The target is a YlxR domain-containing protein from Actinomycetes.

Target sequence: MVKIDHSRARISNTRTCIGCGQRADRSALVRVVADRRAVGSVVPVPVVPDIRAVLPGRGAWLHPDADCLSKAIRRRAFGRALRLTQAVDTDAVQQFVADRHEGLDQTQR

Starting nanobody, numbered sequentially along the chain: QLQLVETGGGLVKPGGSLRLSCVVSGFTIFFFEMAWVRQAPGKELEWVSTISEMAGEIYYEDSVRGRFTISTDNAKNTLYLQMSSLKPEDTAVYYCARGRQLFRGLEGLVGPWGQGTQVTVSS

Here is the predicted structure of the unmutated complex.
């Protein structure tokens, strides 16, 4: 059985949130990627959630909450982090965060 | 399901005021662009105003700027349009709608749409 060094595992598994700039365990973040089918041909370029972190291409990481989503949108962080020169469409990420917010709100009541 | 219900219309004299309300169910308006549009009898649909609370942006069509104010109450999931200094040219059915991407015009309106509320400005 392989012993897991929690300090080394945390370092290898941490990512920076593009909304707040804080590092967090990747299990607390959602990966987002550009829709590769649209890059170079569709404007604005759709950015989609990659919930299982399996889609190819450059990704960025975001706390899936209203605060970090708002910061990322206001600061145009999606395009910068994904190295896109085109405008981006964040609707799918907005829907993902909105759905999660509704689910968390119901369970906390 | 997704539902938008406009209320607050009525008959007012020129110079009067009205507040329109749009109660939304089925999605949380904070996360999306929301808009007011209007249609006068026999006329094309006209964009009035857009708000994105999350992006911190508000836009108005030129003819209503300074007279109309768009706002939201996120606790009630409700969009408002405060109208003042009303003119006969403002007579229309007013609809609220959800947009995709920040827009200033009719492009990007994806629905769903409400039934609308009639505003009539007449001396």
């Amino acid at each position: 059985m392989v012993k897991i060094d929690h300090s080394r595992a945390r370092i290898s598994n941490t990512r920076t949130c593009i909304g707040c700039g804080q590092r967090a365990d990747r299990s607390a973040l959602v990966r987002v990627v550009a829709d590769r089918r649209a890059v170079g041909s569709v404007v604005p370029v759709p950015v989609v959630p990659d919930i299982r972190a399996v889609l190819p291409g450059r990704g960025a990481w975001l706390h899936p909450d209203a605060d970090c989503l708002s910061k990322a949108i206001r600061r145009r962080a999606f395009g910068r982090a994904l190295r896109l020169t085109q405008a981006v469409d964040t609707d799918a990420v907005q829907q993902f965060v909105a759905d999660r917010h509704e689910g968390l709100d119901q369970t906390q009541r | 399901q997704l539902q938008l219900v406009e209320t607050g219309g009525g008959l007012v004299k020129p110079g009067g005021s009205l507040r329109l309300s749009c109660v939304v169910s089925g999605f949380t308006i904070f996360f999306f662009e929301m808009a007011w549009v209007r249609q006068a009898p026999g006329k094309e649909l006209e964009w009035v105003s857009t708000i994105s609370e999350m992006a911190g942006e508000i836009y108005y069509e030129d003819s209503v700027r300074g007279r109309f104010t768009i706002s939201t109450d996120n606790a009630k999931n409700t969009l408002y349009l405060q109208m003042s200094s009303l003119k006969p040219e403002d007579t229309a059915v007013y609809y609220c709608a959800r947009g995709r991407q920040l827009f200033r015009g009719l492009e990007g309106l994806v629905g769903p749409w409400g039934q609308g509320t009639q505003v009539t400005v007449s001396s």

Every structure and every effect on binding described here is predicted by a computer model, not measured.

## Candidate 1: Gly56Glu

Problem: Gly56, in the binder's CDR2 loop, just grazes the target's Arg74. What happens with a negatively charged glutamate here?

Solution: The result is a large predicted loss. The model cannot place the binder reliably. Opposite charges may attract, but this spot probably needs glycine's small size or backbone freedom.

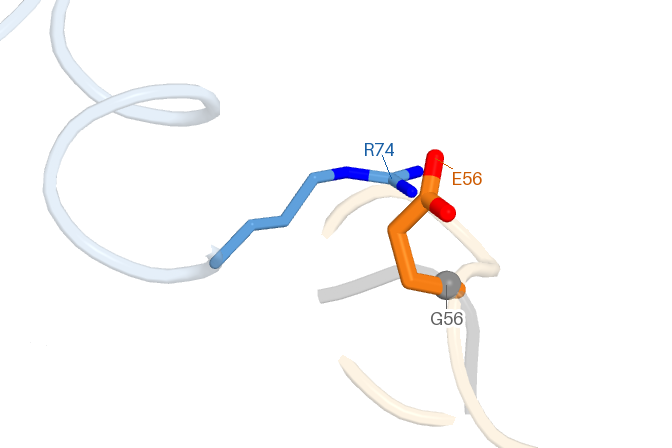
Gly56Glu laid onto the earlier pose beside target Arg74, with the old side chain gray, the new one orange and target residues blue. Here and below, any dashes link polar atoms that lie close in one sampled model; only those that persist from model to model count as bonds in the text.

## Candidate 2: Arg100Tyr

Problem: In CDR3, the binder's Arg100 forms a salt bridge with target Asp89. How does tyrosine compare?

Solution: It brings a large predicted loss, and no convincing binding arrangement emerges. Tyrosine is neutral, so the missing charge pair is a likely cause.

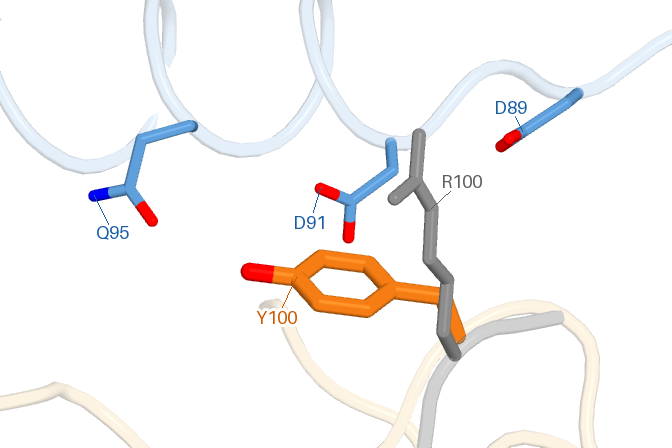
Arg100Tyr overlaid on the earlier pose, near target Asp89, Asp91 and Gln95.

## Candidate 3: Leu102Gly

Problem: Leu102 in CDR3 has no consistent contact with the target. Does replacing it with glycine matter?

Solution: Yes, it gives a predicted gain, and Leu102Gly enters the working design. Gly102 makes no lasting contact either, but its neighbor Phe103 now rests against target Pro44. Glycine may let the loop bend into a better fit.

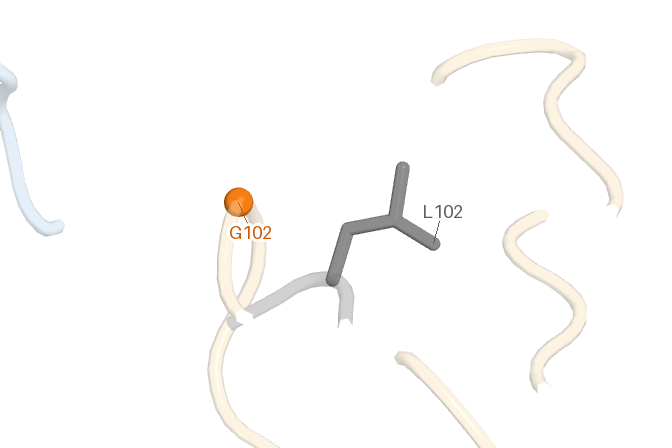
Leu102Gly, with no target residue near enough to draw.

## Candidate 4: Arg98Leu

Problem: Arg98 in CDR3 makes a salt bridge to target Asp91 and a hydrogen bond to target Gln95. What does leucine do in its place?

Solution: A large predicted loss follows, leaving the binder's position uncertain. Leucine's hydrocarbon side chain can make neither interaction, which probably explains the drop.

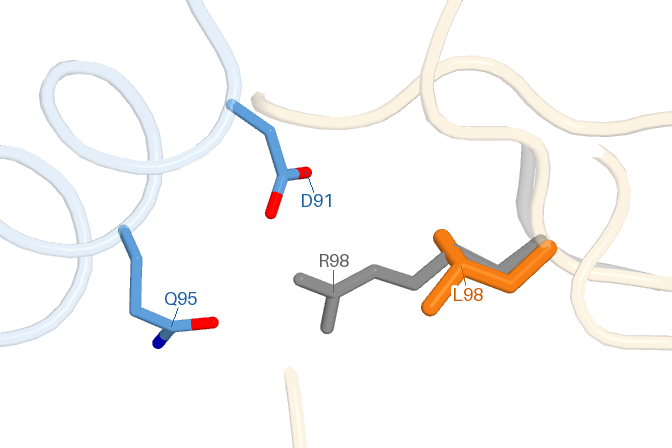
Arg98Leu laid onto the earlier pose, with target Asp91 and Gln95.

## Candidate 5: Gly56Ser

Problem: The binder's Gly56 lies just within reach of target Arg74. How does a small, uncharged serine fare?

Solution: Serine also causes a large predicted loss, with no dependable model of the complex. Glutamate's charge and length therefore seem not to be the whole story, since even a short side chain is poorly tolerated.

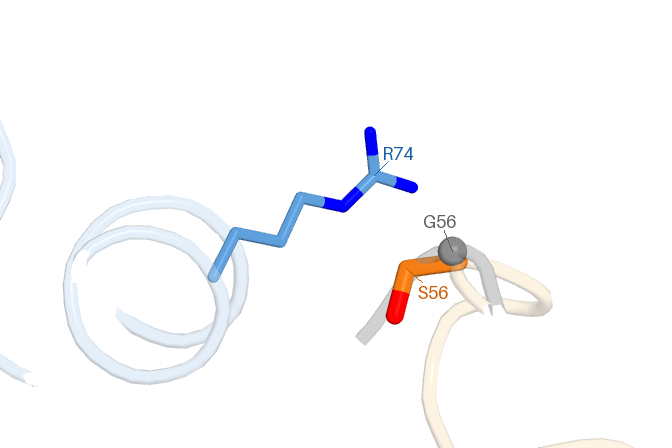
Gly56Ser overlaid on the earlier pose beside target Arg74.

## Candidate 6: Phe32Trp

Problem: Phe32 in CDR1 lies against Gln94, Gln95 and Ala98 on a target helix. What changes with tryptophan's larger ring system?

Solution: The model predicts a large loss. Trp32 keeps only the contact with target Gln95, although binder Phe30 now meets target Ala66 and binder Phe31 meets target Leu69. Tryptophan seems to match the helix surface less well than phenylalanine.

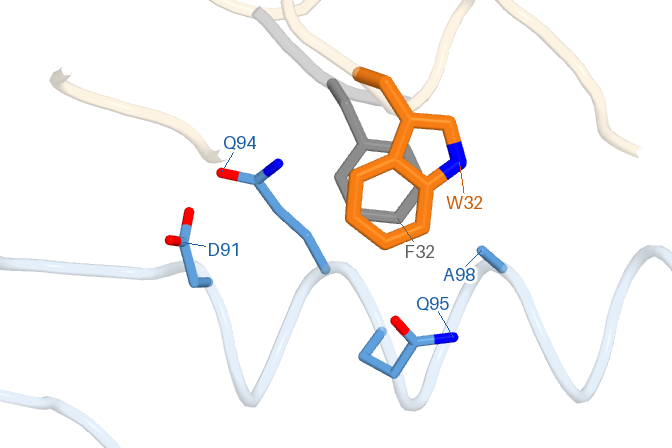
Phe32Trp with target Asp91, Gln94, Gln95 and Ala98.

## Candidate 7: Thr28Ile

Problem: Thr28 in CDR1 has side-chain and backbone hydrogen bonding with target Glu102. What is the effect of nonpolar isoleucine?

Solution: Predicted binding is about the same, and the working design keeps threonine. Ile28 only brushes target Ala98, His101 and Glu102, while binder Phe103 picks up target Asp89. Either the hydrogen bonding contributes little, or the new contact offsets its removal.

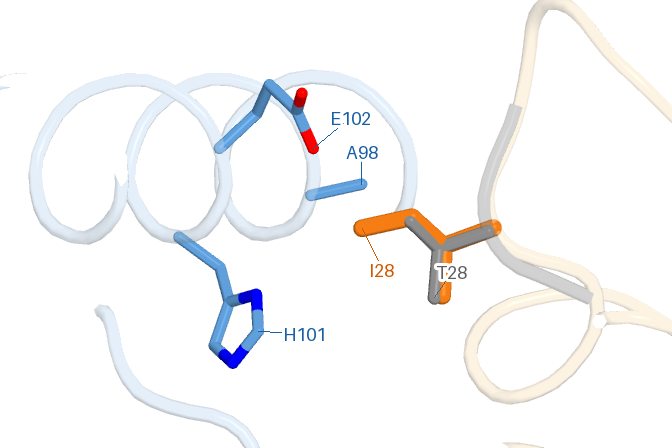
Thr28Ile near target Ala98, His101 and Glu102.

## Candidate 8: Gly56Asn

Problem: Asparagine can adopt some of glycine's unusual backbone shapes. How does it do in place of binder Gly56, with its faint contact to target Arg74?

Solution: Again the predicted loss is large, and the binder finds no trustworthy position. With glutamate, serine and asparagine all faring alike, the site may lack room for a side chain or need a turn that suits only glycine.

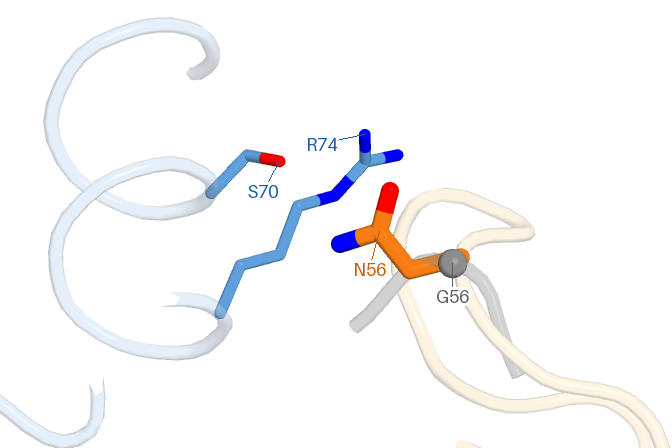
Gly56Asn laid onto the earlier pose, near target Ser70 and Arg74.

## Candidate 9: Arg100Lys and Phe103Glu

Problem: Binder Arg100 pairs with the charge of target Asp89 and leans on target Asp91, while binder Phe103 sits against target Pro44. What comes of lysine at 100 and glutamate at 103?

Solution: Together they produce a predicted loss. Lys100 keeps the salt bridge but not the packing, and Glu103 hardly reaches the proline, though binder Phe31 gains target Leu69. Thinner CDR3 packing is a plausible cause, but either replacement could be responsible.

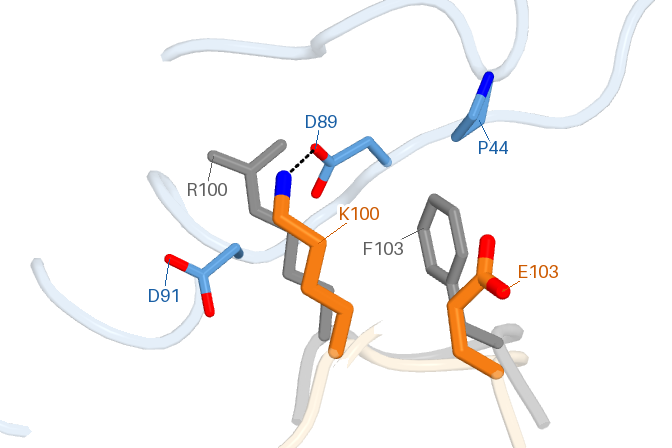
Arg100Lys and Phe103Glu with target Pro44, Asp89 and Asp91.

## Candidate 10: Arg98Ala

Problem: Binder Arg98 reaches target Asp91 with a salt bridge and target Gln95 with a hydrogen bond. What if it is trimmed to alanine?

Solution: This is a large predicted loss, without a reliable bound structure. Small alanine and bulkier leucine share the outcome, which points to the missing charge and hydrogen bonding.

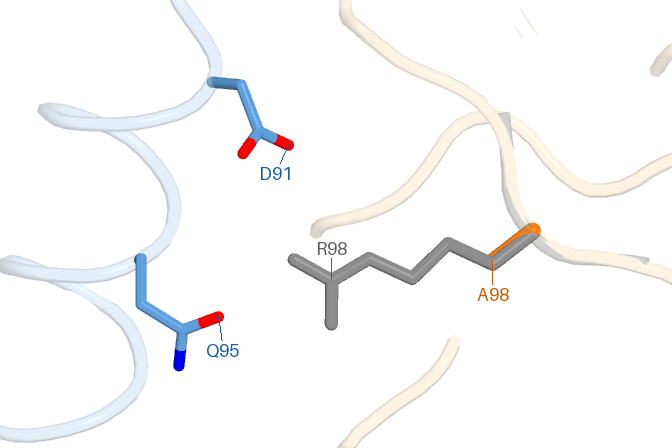
Arg98Ala overlaid on the earlier pose, with target Asp91 and Gln95.

## Candidate 11: Met54Asn and Gln101Ala

Problem: Met54 in CDR2 nestles against target Leu69, Ser70 and Ile73, with backbone hydrogen bonds to target Ser70 and Arg74. Gln101 in CDR3 touches the same isoleucine. How do asparagine at 54 and alanine at 101 perform?

Solution: The pair suffers a large predicted loss, and the model cannot settle on a complex. Both side chains shrink and may leave this largely hydrophobic patch uncovered, but their effects cannot be separated.

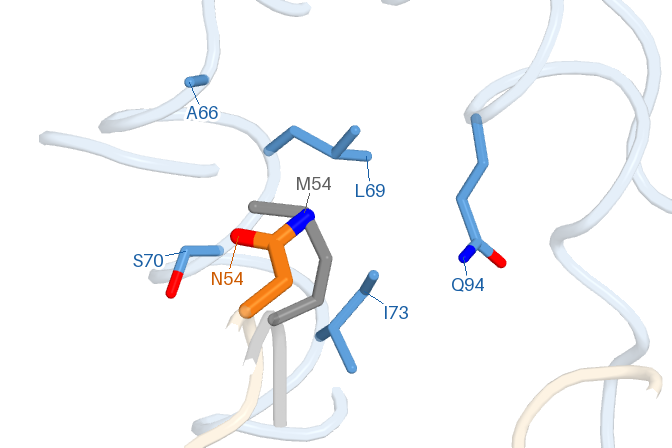
Met54Asn laid onto the earlier pose, near target Leu69, Ser70 and Ile73.

## Candidate 12: Met54Thr

Problem: What happens when the only replacement is threonine for binder Met54, which covers target Leu69, Ser70 and Ile73?

Solution: That alone gives a large predicted loss. No clear binding mode remains. Short, branched and polar, threonine probably cannot spread across the helix as flexible methionine does.

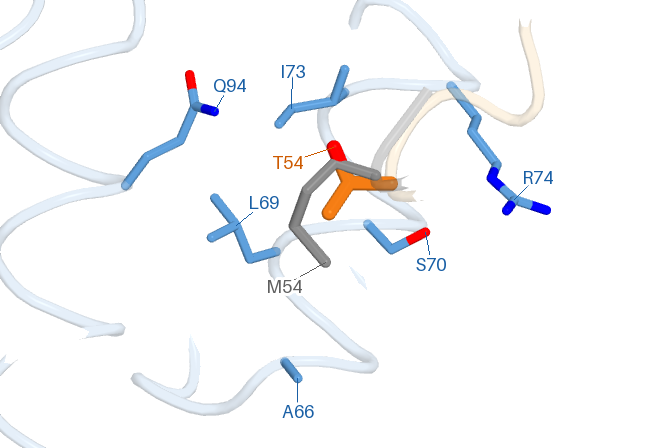
Met54Thr overlaid on the earlier pose, near target Leu69, Ser70, Ile73 and Arg74.

## Candidate 13: Phe32Val and Gln101Ser

Problem: Binder Phe32 contacts target Gln94, Gln95 and Ala98, and binder Gln101 contacts target Ile73. What follows from valine at 32 and serine at 101?

Solution: The prediction is a large loss, with the binder's placement in doubt. Valine lacks the broad ring that lies along the helix, a possible cause, though the serine may contribute too.

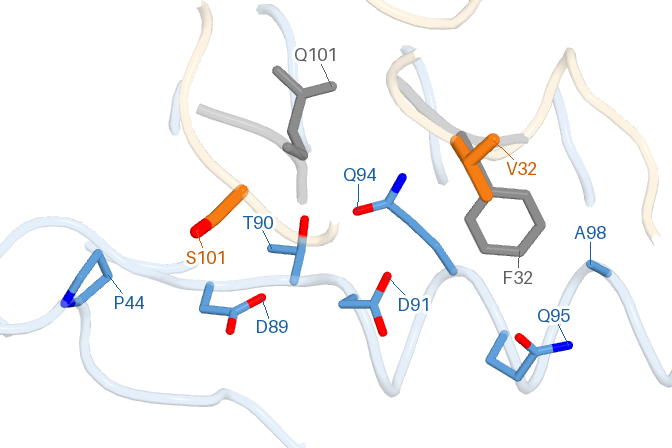
Phe32Val and Gln101Ser laid onto the earlier pose, with target residues including Pro44, Thr90, Gln94, Gln95 and Ala98.

## Candidate 14: Gln101Asn

Problem: Binder Gln101 rests on target Ile73. Does shortening it to asparagine make a difference?

Solution: Predicted binding hardly changes, so glutamine stays. Asn101 hydrogen bonds to target Thr90 instead, and binder Phe103 adds contact with target Asp89. It looks like an even trade.

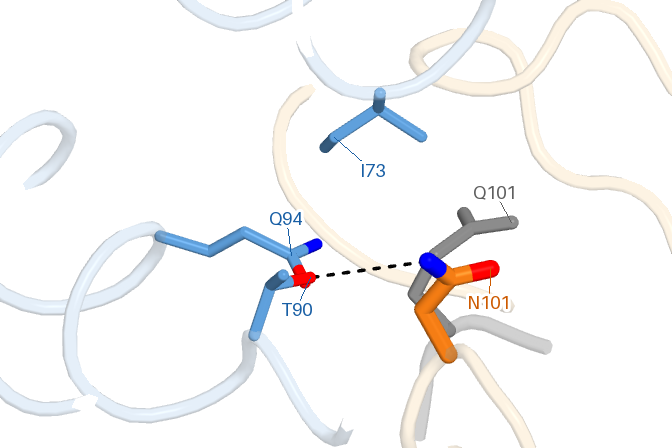
Gln101Asn with target Ile73, Thr90 and Gln94.

## Candidate 15: Glu53Gln

Problem: Glu53 in CDR2 has a backbone hydrogen bond with target Arg74. What does glutamine, similar in shape but uncharged, do here?

Solution: It yields a predicted gain, and Glu53Gln joins Leu102Gly in the working design. Gln53 makes the same backbone bond, so the contacts do not explain the improvement.

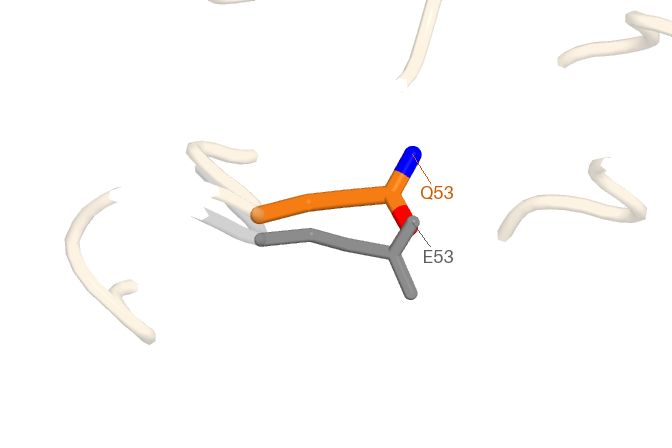
Glu53Gln, with no target residue close enough to show.

## Candidate 16: Met54Leu and Arg98Gly

Problem: Binder Met54 lies across target Leu69, Ser70 and Ile73, while binder Arg98 holds target Asp91 and Gln95. How does leucine at 54 combine with glycine at 98?

Solution: A large predicted loss results. Leu54 retains methionine's contacts and adds target Gln94, but Gly98 has no stable partner. Binder Phe31 gains target Leu69, while binder Phe32, Gln101 and Phe103 let go of target Gln94, Ile73 and Pro44, respectively. The earlier Arg98 replacements make the missing arginine the likelier cause, although leucine is not tested alone.

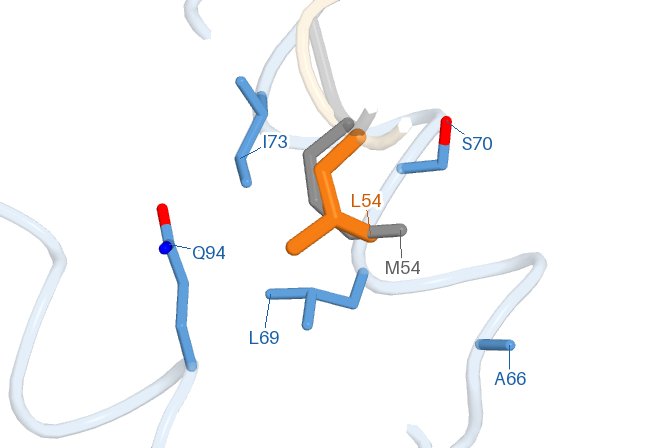
Met54Leu with target Ala66, Leu69, Ser70, Ile73 and Gln94.

## Candidate 17: Ala55Val

Problem: Ala55 in CDR2 only skims target Ile73 and Arg74. What does the larger valine bring?

Solution: The prediction is essentially level, and the working design is unchanged. Val55 presses against both residues, but binder Gln53 loses its backbone bond to target Arg74 and binder Met54 leaves target Ile73. The new packing apparently just makes up for what it displaces.

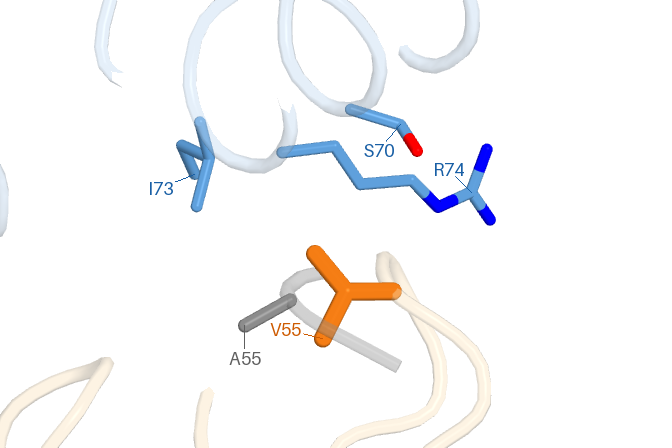
Ala55Val beside target Ser70, Ile73 and Arg74.

## Candidate 18: Phe32Leu

Problem: The ring of binder Phe32 sits on target Gln94, Gln95 and Ala98. How does leucine, hydrophobic but not aromatic, compare?

Solution: Leucine leads to a large predicted loss and an uncertain complex. Taken with the tryptophan result, this suggests that the site depends on phenylalanine's particular size and flat shape.

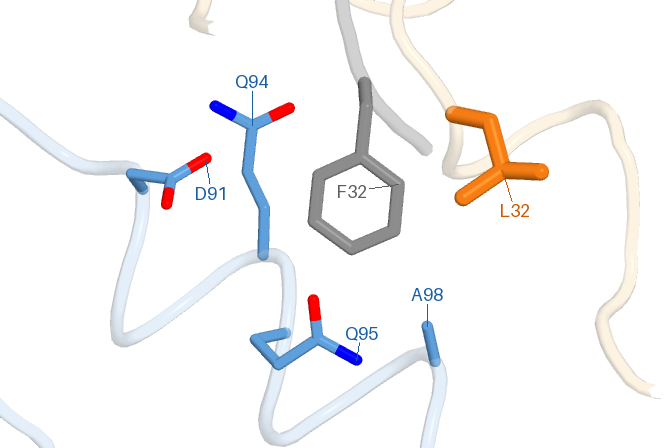
Phe32Leu with target Asp91, Gln94, Gln95 and Ala98.

## Candidate 19: Ala55Val and Gly99Phe

Problem: Binder Ala55 lightly contacts target Ile73 and Arg74, and Gly99 in CDR3 grazes target Asp91. What happens with valine at 55 and phenylalanine at 99?

Solution: The combination earns a predicted gain, and both replacements are kept. Val55 again sits against target Ile73 and Arg74, while Phe99 has no persistent target contact. Binder Arg100 adds packing with target Pro44 and Asp89. Binder Met54 trades its packing against target Ser70 and Ile73 for target Ala66, and binder Gln53 loses its backbone bond to target Arg74.

Since Ala55Val alone is neutral, the gain appears to need Gly99Phe, by itself or together with valine. The ring may act indirectly by reshaping CDR3.

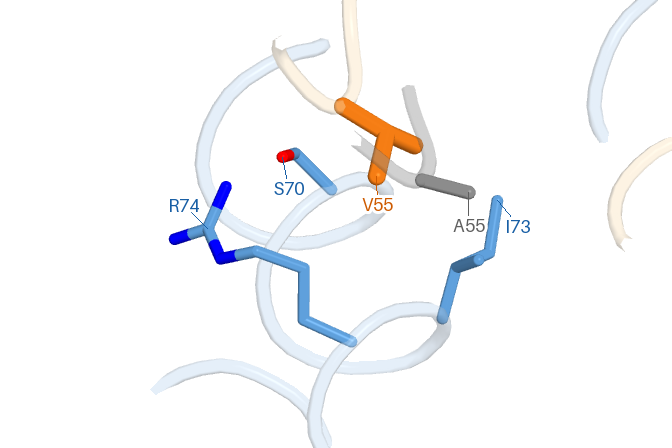
Ala55Val with target Ser70, Ile73 and Arg74.

## The final design

Candidate 19 is the best overall, with a large predicted gain over the start and a confidently modelled interface. It carries Glu53Gln, Ala55Val, Gly99Phe and Leu102Gly.

Final sequence: QLQLVETGGGLVKPGGSLRLSCVVSGFTIFFFEMAWVRQAPGKELEWVSTISQMVGEIYYEDSVRGRFTISTDNAKNTLYLQMSSLKPEDTAVYYCARFRQGFRGLEGLVGPWGQGTQVTVSS

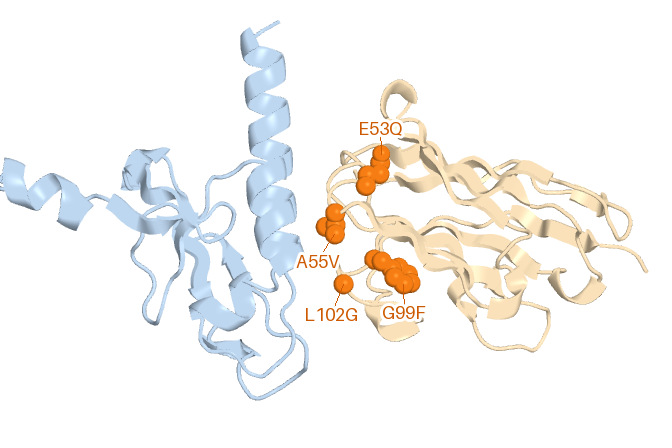
The whole final complex, with the target pale blue, the binder pale orange and side chains that differ from the start as orange spheres.

## What this target wants from a binder

The predictions favor aromatic rings in CDR1 along the target helix that includes Gln94 through His101. Binder Phe31 covers target Val97, Ala98 and His101, though no candidate replaces it. Binder Phe32 covers target Gln94, Gln95 and Ala98, where phenylalanine is strongly preferred to tryptophan or leucine.

In CDR2, they favor hydrophobic side chains, with Met54 against target Ala66 and Leu69, and Val55 accommodated beside target Ile73 and Arg74. Binder position 56 does best as glycine, and neutral glutamine is preferred to glutamate at 53.

In CDR3, they favor arginines facing the target's acidic residues: Arg98 for target Asp91 and nearby Gln95, and Arg100 for target Asp89. Binder Phe103 adds packing against target Pro44 and Ala87, while binder position 101 accepts glutamine or asparagine. Binder Gly102 and Phe99 seem to help through loop shape, so residues without direct contacts deserve attention too.

The predictions argue against removing either arginine's charge, resizing binder Phe32, putting a short polar residue at binder position 54, or giving position 56 a side chain.